# A Minibinder for a Campylobacter Periplasmic Heavy Metal Sensor

The target was a periplasmic heavy metal sensor from Campylobacter iguaniorum. Its binding site was a helical surface on which acidic side chains lay among nonpolar and other polar ones.

Target sequence, possibly a single domain of the protein: MRIFIIFFMLFAFAFGDGHKYKHKYIYNNDLSFLDLSQNQQEEIKNILKNYSKKLKHLRELKDDIEDEKEDLFEESEFDKDKFIELQTDYEMTLLSLQAELLAQIHAVLDKKQRKQLSKNLEHWNIR

Starting minibinder, 63 residues long: DFLNSPESLERRMAATARRIAKREKRIVEAGGKGAESDIEVIKLLEDYMGILKKRYAEVLAAQ

All structures and binding effects described here were computed rather than measured.

The binder met the target with an N-terminal loop and two helices. The loop rested near target Ile84, helix 1 presented arginines to target carboxylates, and helix 2 ran from target His57 toward Met92. Each mutant carried one edit to the binder and was compared with the baseline, meaning the best design up to that point. An edit was carried forward only if it improved the prediction.

## Helix 1 and the N-terminal loop

With lysine in place of Arg11, in helix 1, predicted binding was reduced. The arginine had formed a salt bridge with target Glu85. The mutant could not be placed reliably on the target, so its contacts were unknown. Since lysine kept the positive charge, arginine's longer reach or broad guanidinium group may have mattered.

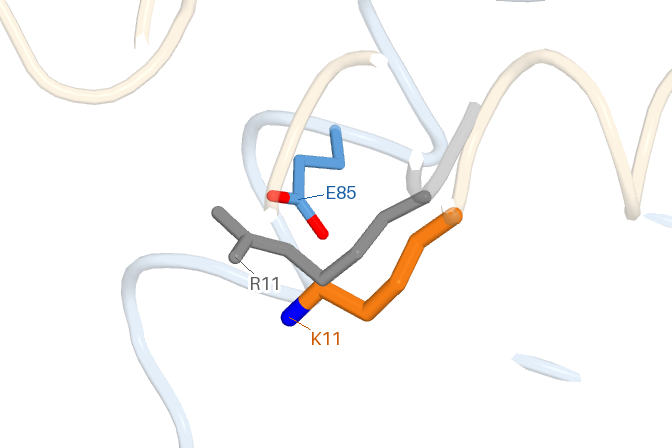
Lysine (orange) in place of binder Arg11 (gray), with target Glu85 (blue). In every panel, a dashed line is a polar contact in that particular model; the description keeps to bonds found in a majority of the models.

Glutamate in place of Arg23, farther along helix 1, was computed to be unfavorable. Salt bridges to target Glu60 and Asp64 disappeared, and the new carboxylate lay near Glu60, where repulsion was likely. The binder shifted: its Glu23 and Asp38 formed hydrogen bonds to target His57, while its Ser37 lost the hydrogen bond to target Glu60.

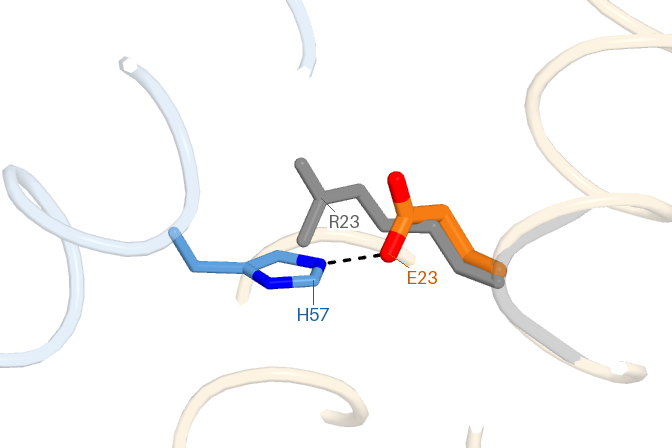
Glutamate in place of binder Arg23 near target His57, with the old binder overlaid on the new pose.

Histidine in place of Phe2, in the loop, left predicted binding essentially unchanged. The phenyl ring had lain against target Asp81, Ile84 and Glu85. The smaller, more polar ring gave up only Ile84, which suggested that this contact contributed little.

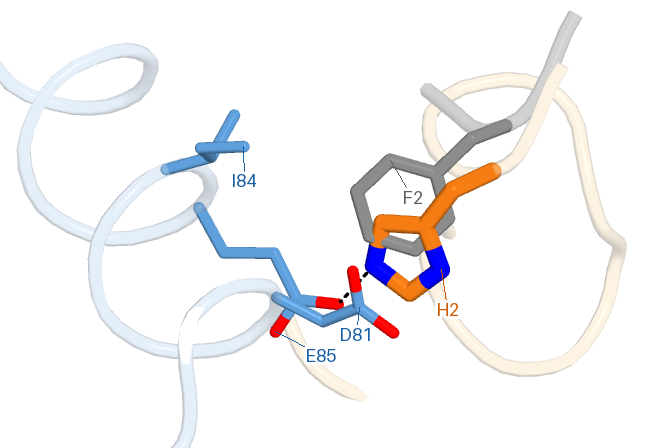
Histidine in place of binder Phe2, with target Asp81, Ile84 and Glu85.

For leucine in place of Arg19, in helix 1, the predicted effect was strongly negative. Arginine had touched target Ile65 and formed salt bridges with Glu68 and Asp89, whereas the mutant yielded no dependable model of the complex. A short, uncharged side chain was probably a poor partner for these carboxylates.

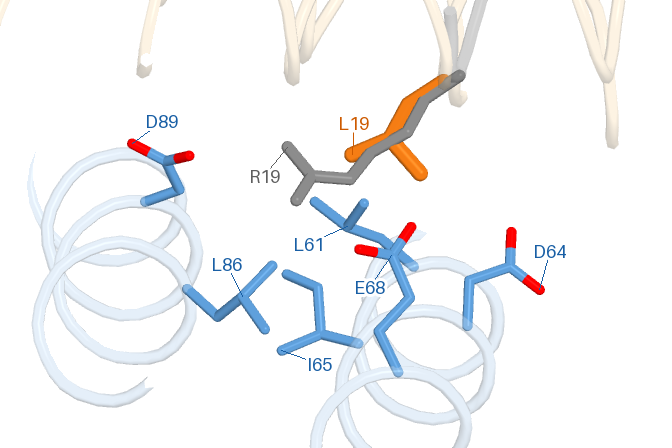
Leucine in place of binder Arg19, with target residues including Ile65, Glu68 and Asp89.

## The helix 2 face and the loop

Leucine in place of Tyr48, in helix 2, improved predicted binding, and this mutant became the baseline. Tyrosine had contacted target Asp89 and Met92, with a hydrogen bond to Asp89; leucine kept only the packing against Asp89. Binder Ile51 now reached target Met92 and binder Leu3 met target Glu85, although binder Arg19 lost its salt bridge to Asp89. Removing the ring may have let neighboring side chains settle closer, outweighing the lost polar contacts.

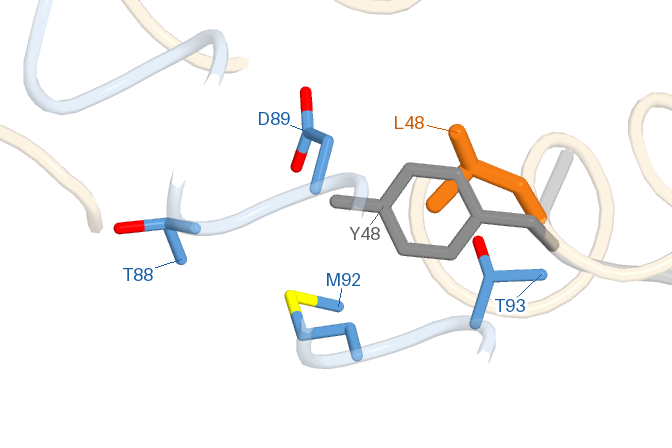
Leucine in place of binder Tyr48, with target Thr88, Asp89, Met92 and Thr93.

With lysine in place of Phe2, predicted binding was about the same. The loop exchanged aromatic packing against target Asp81, Ile84 and Glu85 for a salt bridge to Asp81. Either the two kinds of contact were of similar value, or this position mattered little.

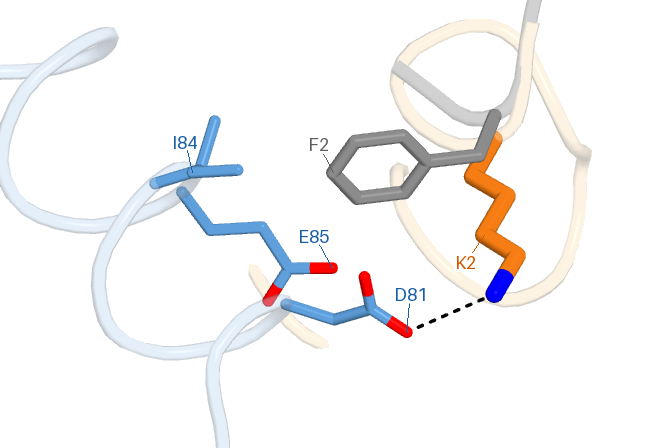
Lysine in place of binder Phe2, beside target Asp81, Ile84 and Glu85.

Leucine in place of Ile51, in helix 2, was computed to be neutral. Both isomers rested against target Met92, so moving the branch point of the side chain brought no new partner within reach.

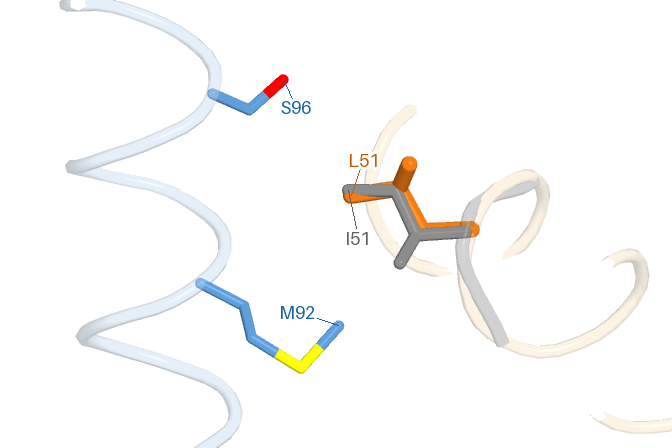
Leucine in place of binder Ile51, with target Met92 and Ser96.

Phenylalanine in place of Leu48 reduced predicted binding. The ring retained leucine's contact with target Asp89 and added Met92, but binder Ile51 lost its own contact with that methionine. The arrangement recalled the original tyrosine, suggesting that an aromatic ring here obstructed packing by the next helical turn.

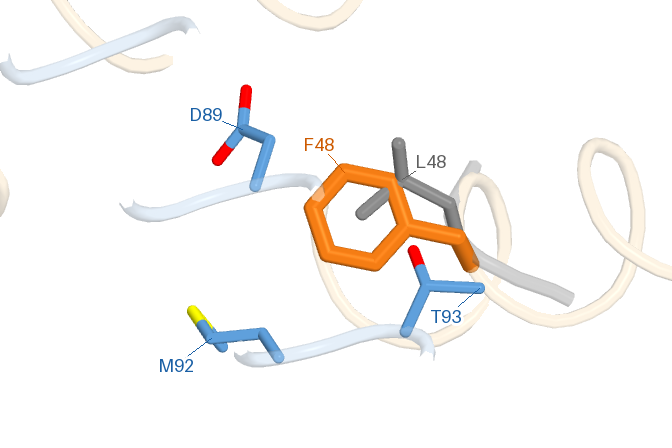
Phenylalanine in place of binder Leu48, with target Asp89, Met92 and Thr93.

Methionine in place of Ile51 had a positive predicted effect, and it joined Leu48 in the baseline. Where isoleucine had contacted only target Met92, the longer, unbranched chain also reached Ser96. Binder Asp47 gained a hydrogen bond to that serine, and binder Leu48 came against target Met92. Methionine's flexibility plausibly allowed this whole stretch of helix 2 to fit more closely.

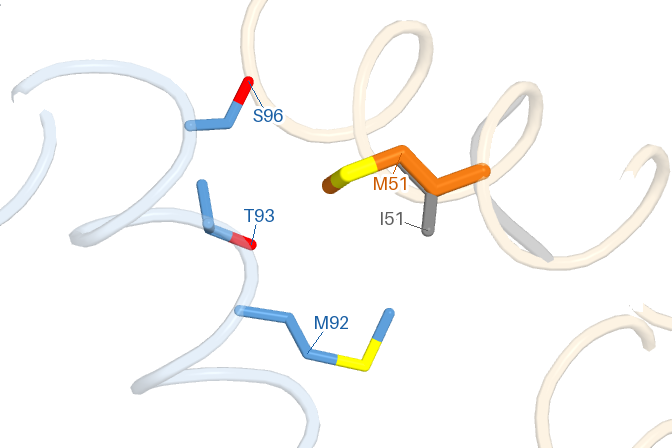
Methionine in place of binder Ile51, with target Met92, Thr93 and Ser96.

Threonine in place of Asp47, in helix 2, made no appreciable difference to predicted binding. The hydrogen bond to target Ser96 dwindled to a glancing contact, and binder Leu48 parted from target Met92. Neither interaction therefore seemed essential to the benefit of binder Met51.

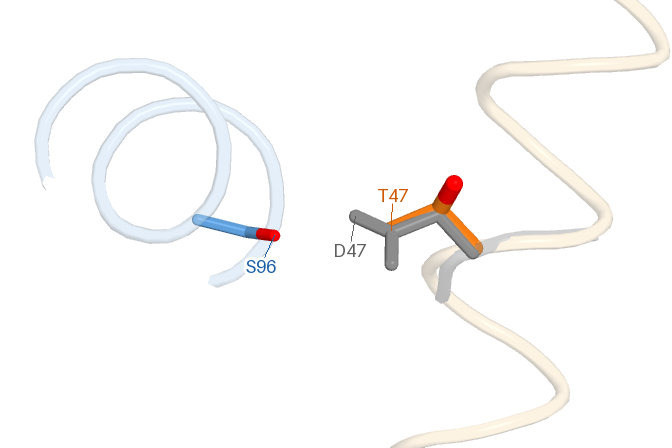
Threonine in place of binder Asp47, beside target Ser96.

Isoleucine in place of Leu48 was computed to be highly unfavorable. It stayed against target Asp89 but lost Met92, and the disturbance spread: binder Arg12 no longer packed against target Asp89, binder Leu44 left target Leu97, and binder Asp47 lost its hydrogen bond. Isoleucine matches leucine in size but branches next to the backbone, so shape probably governed how the helix was seated here.

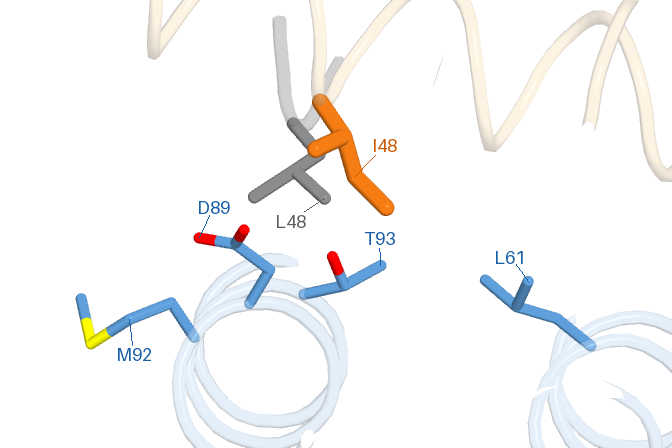
Isoleucine in place of binder Leu48, with target Leu61, Asp89, Met92 and Thr93.

With arginine in place of Asp47, predicted binding was effectively unchanged. Arginine preserved the hydrogen bond to target Ser96 and reached Leu97, but it approached the like charge of target Lys54, and binder Leu48 lost contact with target Met92. Gains and losses may have canceled.

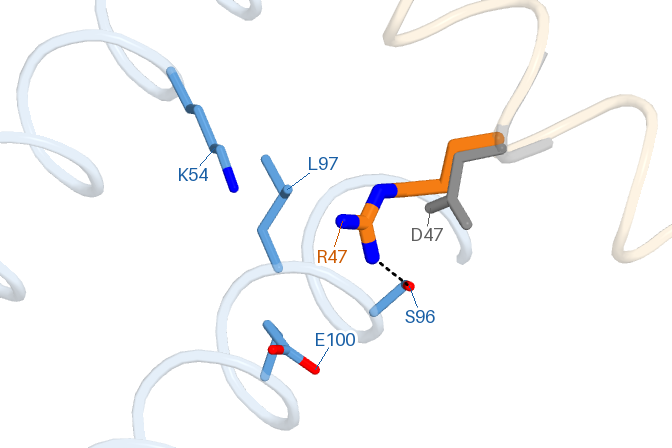
Arginine in place of binder Asp47, with target Lys54, Ser96, Leu97 and Glu100.

## Charged and nonpolar contacts along both helices

Histidine in place of Arg12, in helix 1, greatly reduced predicted binding. Like arginine, it lay against target Glu85 and Asp89, and it added Thr88, but the salt bridge to Asp89 became a hydrogen bond. The binder's loop lost packing against target Ile84 and Glu85, and binder Arg18 approached the positive charge of target Lys82. Although binder Arg19 regained its bridge to Asp89, this apparently could not make up for a short, mostly neutral side chain at position 12.

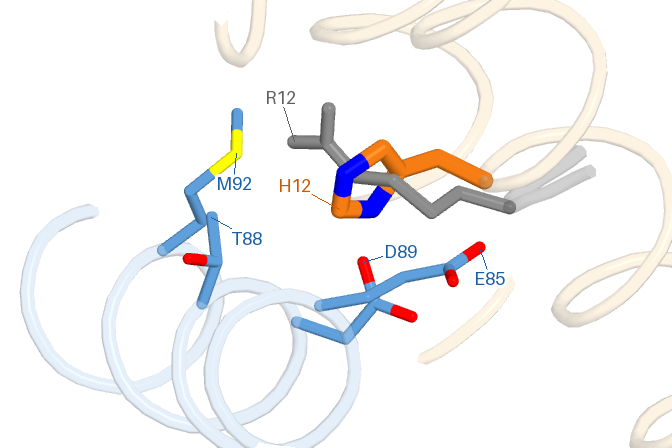
Histidine in place of binder Arg12, with target Glu85, Thr88, Asp89 and Met92.

For phenylalanine in place of Leu45, in helix 2, the predicted effect was neutral. Both side chains contacted target Leu61. Binder Val41 now met that leucine too, and binder Arg19 touched target Ile65, but the added packing brought no evident advantage.

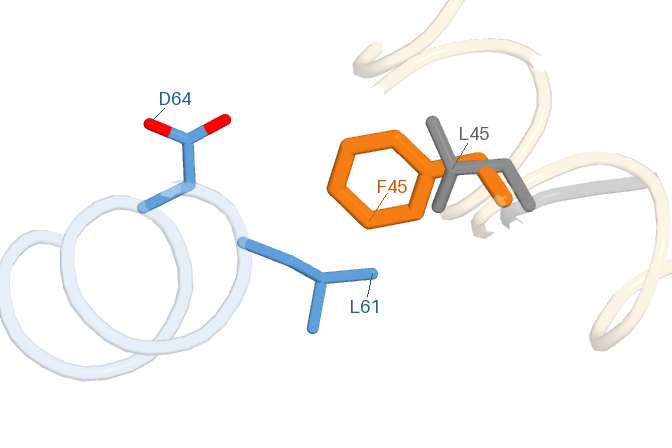
Phenylalanine in place of binder Leu45, with target Leu61 and Asp64.

Valine in place of Leu44, also in helix 2, had a large negative effect on predicted binding. Leucine had nestled among target His57, Leu58, Thr93 and Leu97, whereas valine only grazed Leu58, Leu61 and Thr93. Being one carbon shorter, it probably left this largely nonpolar hollow underfilled.

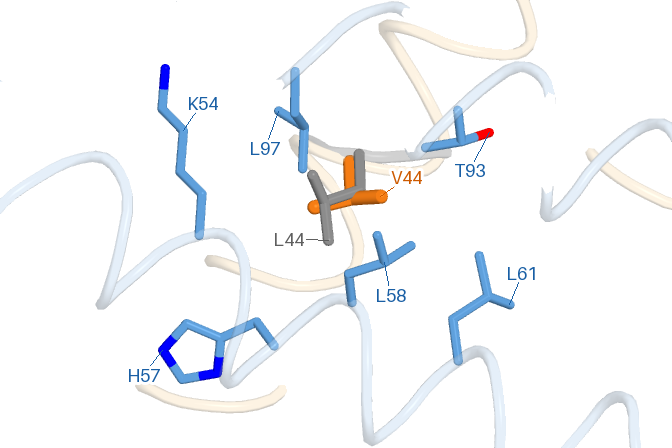
Valine in place of binder Leu44, with target residues including His57, Leu58, Thr93 and Leu97.

Tryptophan in place of Asp47 was computed to be unfavorable. The indole lay against target Ser96 and Leu97, without aspartate's hydrogen bond to the serine. Binder Arg23 lost its salt bridge to target Glu60, and binder Leu48 left target Met92. Because threonine had been tolerated without the hydrogen bond, and flexible arginine despite its length, the rigid bulk of the ring was the likelier cause.

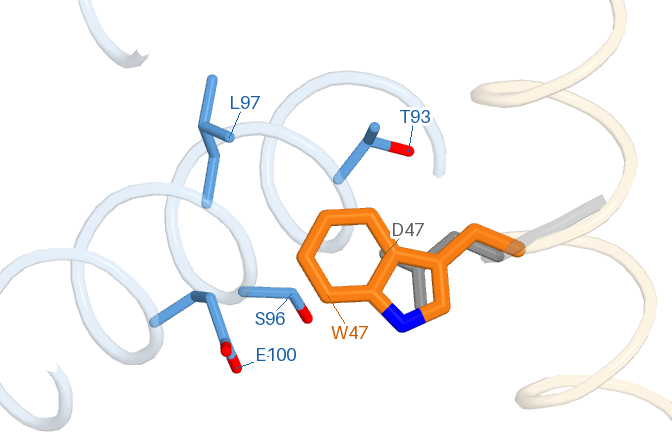
Tryptophan in place of binder Asp47, with target Thr93, Ser96, Leu97 and Glu100.

Glutamine in place of Arg55, late in helix 2, left predicted binding much as it was. Arginine had made no persistent contact with the target, and glutamine merely brushed target Met92, as suited a position at the margin of the interface.

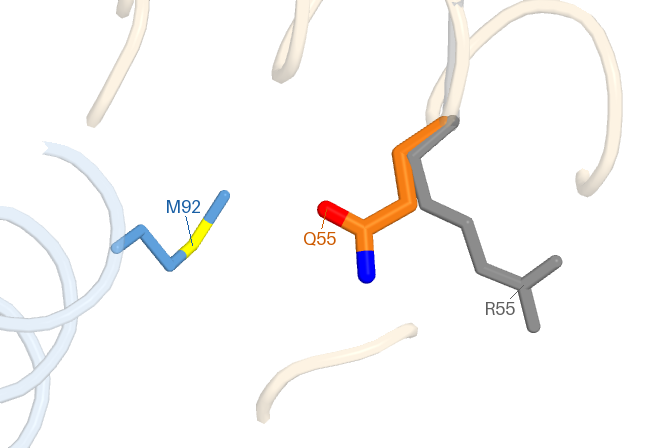
Glutamine in place of binder Arg55, near target Met92.

With aspartate in place of Leu45, predicted binding was virtually unchanged. Aspartate still contacted target Leu61, and binder Arg19 gained packing against target Leu61, Ile65 and Glu68. Binder Arg23 lost its bridge to target Glu60, and binder Leu48 its contact with target Met92. The same losses had accompanied tryptophan at position 47, so they did not by themselves explain either outcome.

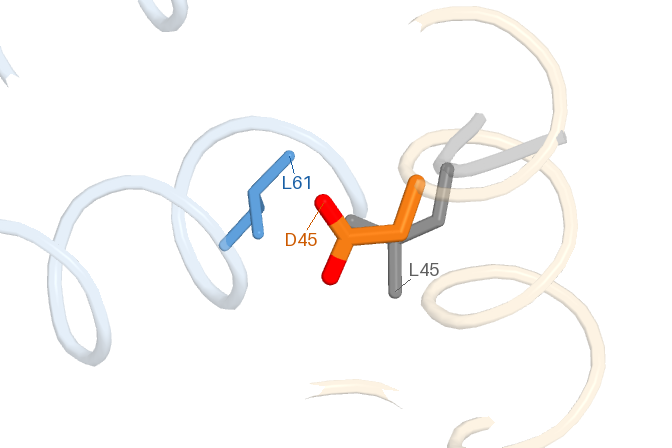
Aspartate in place of binder Leu45, beside target Leu61.

Alanine in place of Arg23 sharply reduced predicted binding. The salt bridges to target Glu60 and Asp64 vanished, and the methyl group found no lasting partner. Binder Val41, Asp47 and Leu48 also lost contacts with target Glu60, Ser96 and Met92, respectively, suggesting that the arginine helped hold helix 2 in position. Glutamate, tested on an earlier baseline, may have cost less because it found another partner in target His57.

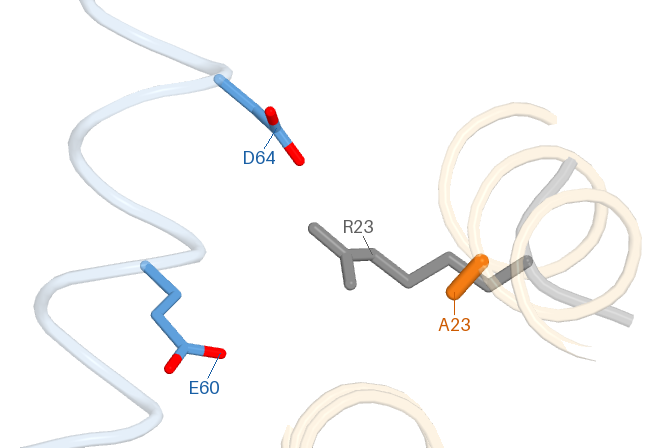
Alanine in place of binder Arg23, with target Glu60 and Asp64.

## The interface as a whole

The best design carried leucine in place of Tyr48 and methionine in place of Ile51. Its predicted binding was greatly improved over that of the starting design, and its interface was modelled with confidence.

Final sequence: DFLNSPESLERRMAATARRIAKREKRIVEAGGKGAESDIEVIKLLEDLMGMLKKRYAEVLAAQ

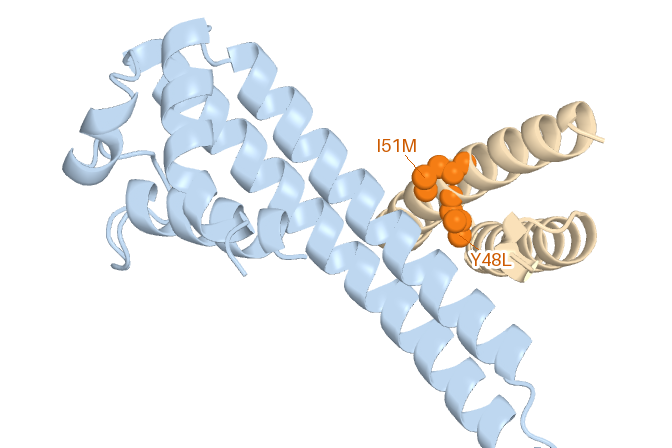
The final complex, with the target pale blue, the binder pale orange, and binder Leu48 and Met51 as orange spheres.

The predictions favored a binder that met the target's acidic residues with arginines on helix 1. In the final model, binder Arg11 paired with target Glu85, Arg12 with target Asp89, Arg19 with target Glu68, and Arg23 with target Glu60 and Asp64. Every replacement tried at these positions was unfavorable, even lysine at position 11.

On helix 2, the predictions favored aliphatic side chains of particular shapes: leucine at 44 to reach target Leu58 and Leu97, leucine at 48 against target Asp89 and Met92, and methionine at 51 to span target Met92 and Ser96. Binder positions 2, 45 and 55 tolerated the edits tried, and position 47 accepted a small polar residue or either charge. The changes to avoid, by these predictions, were removal of an interface arginine from helix 1, a shorter side chain at 44, tryptophan at 47, and an aromatic or β-branched residue at 48.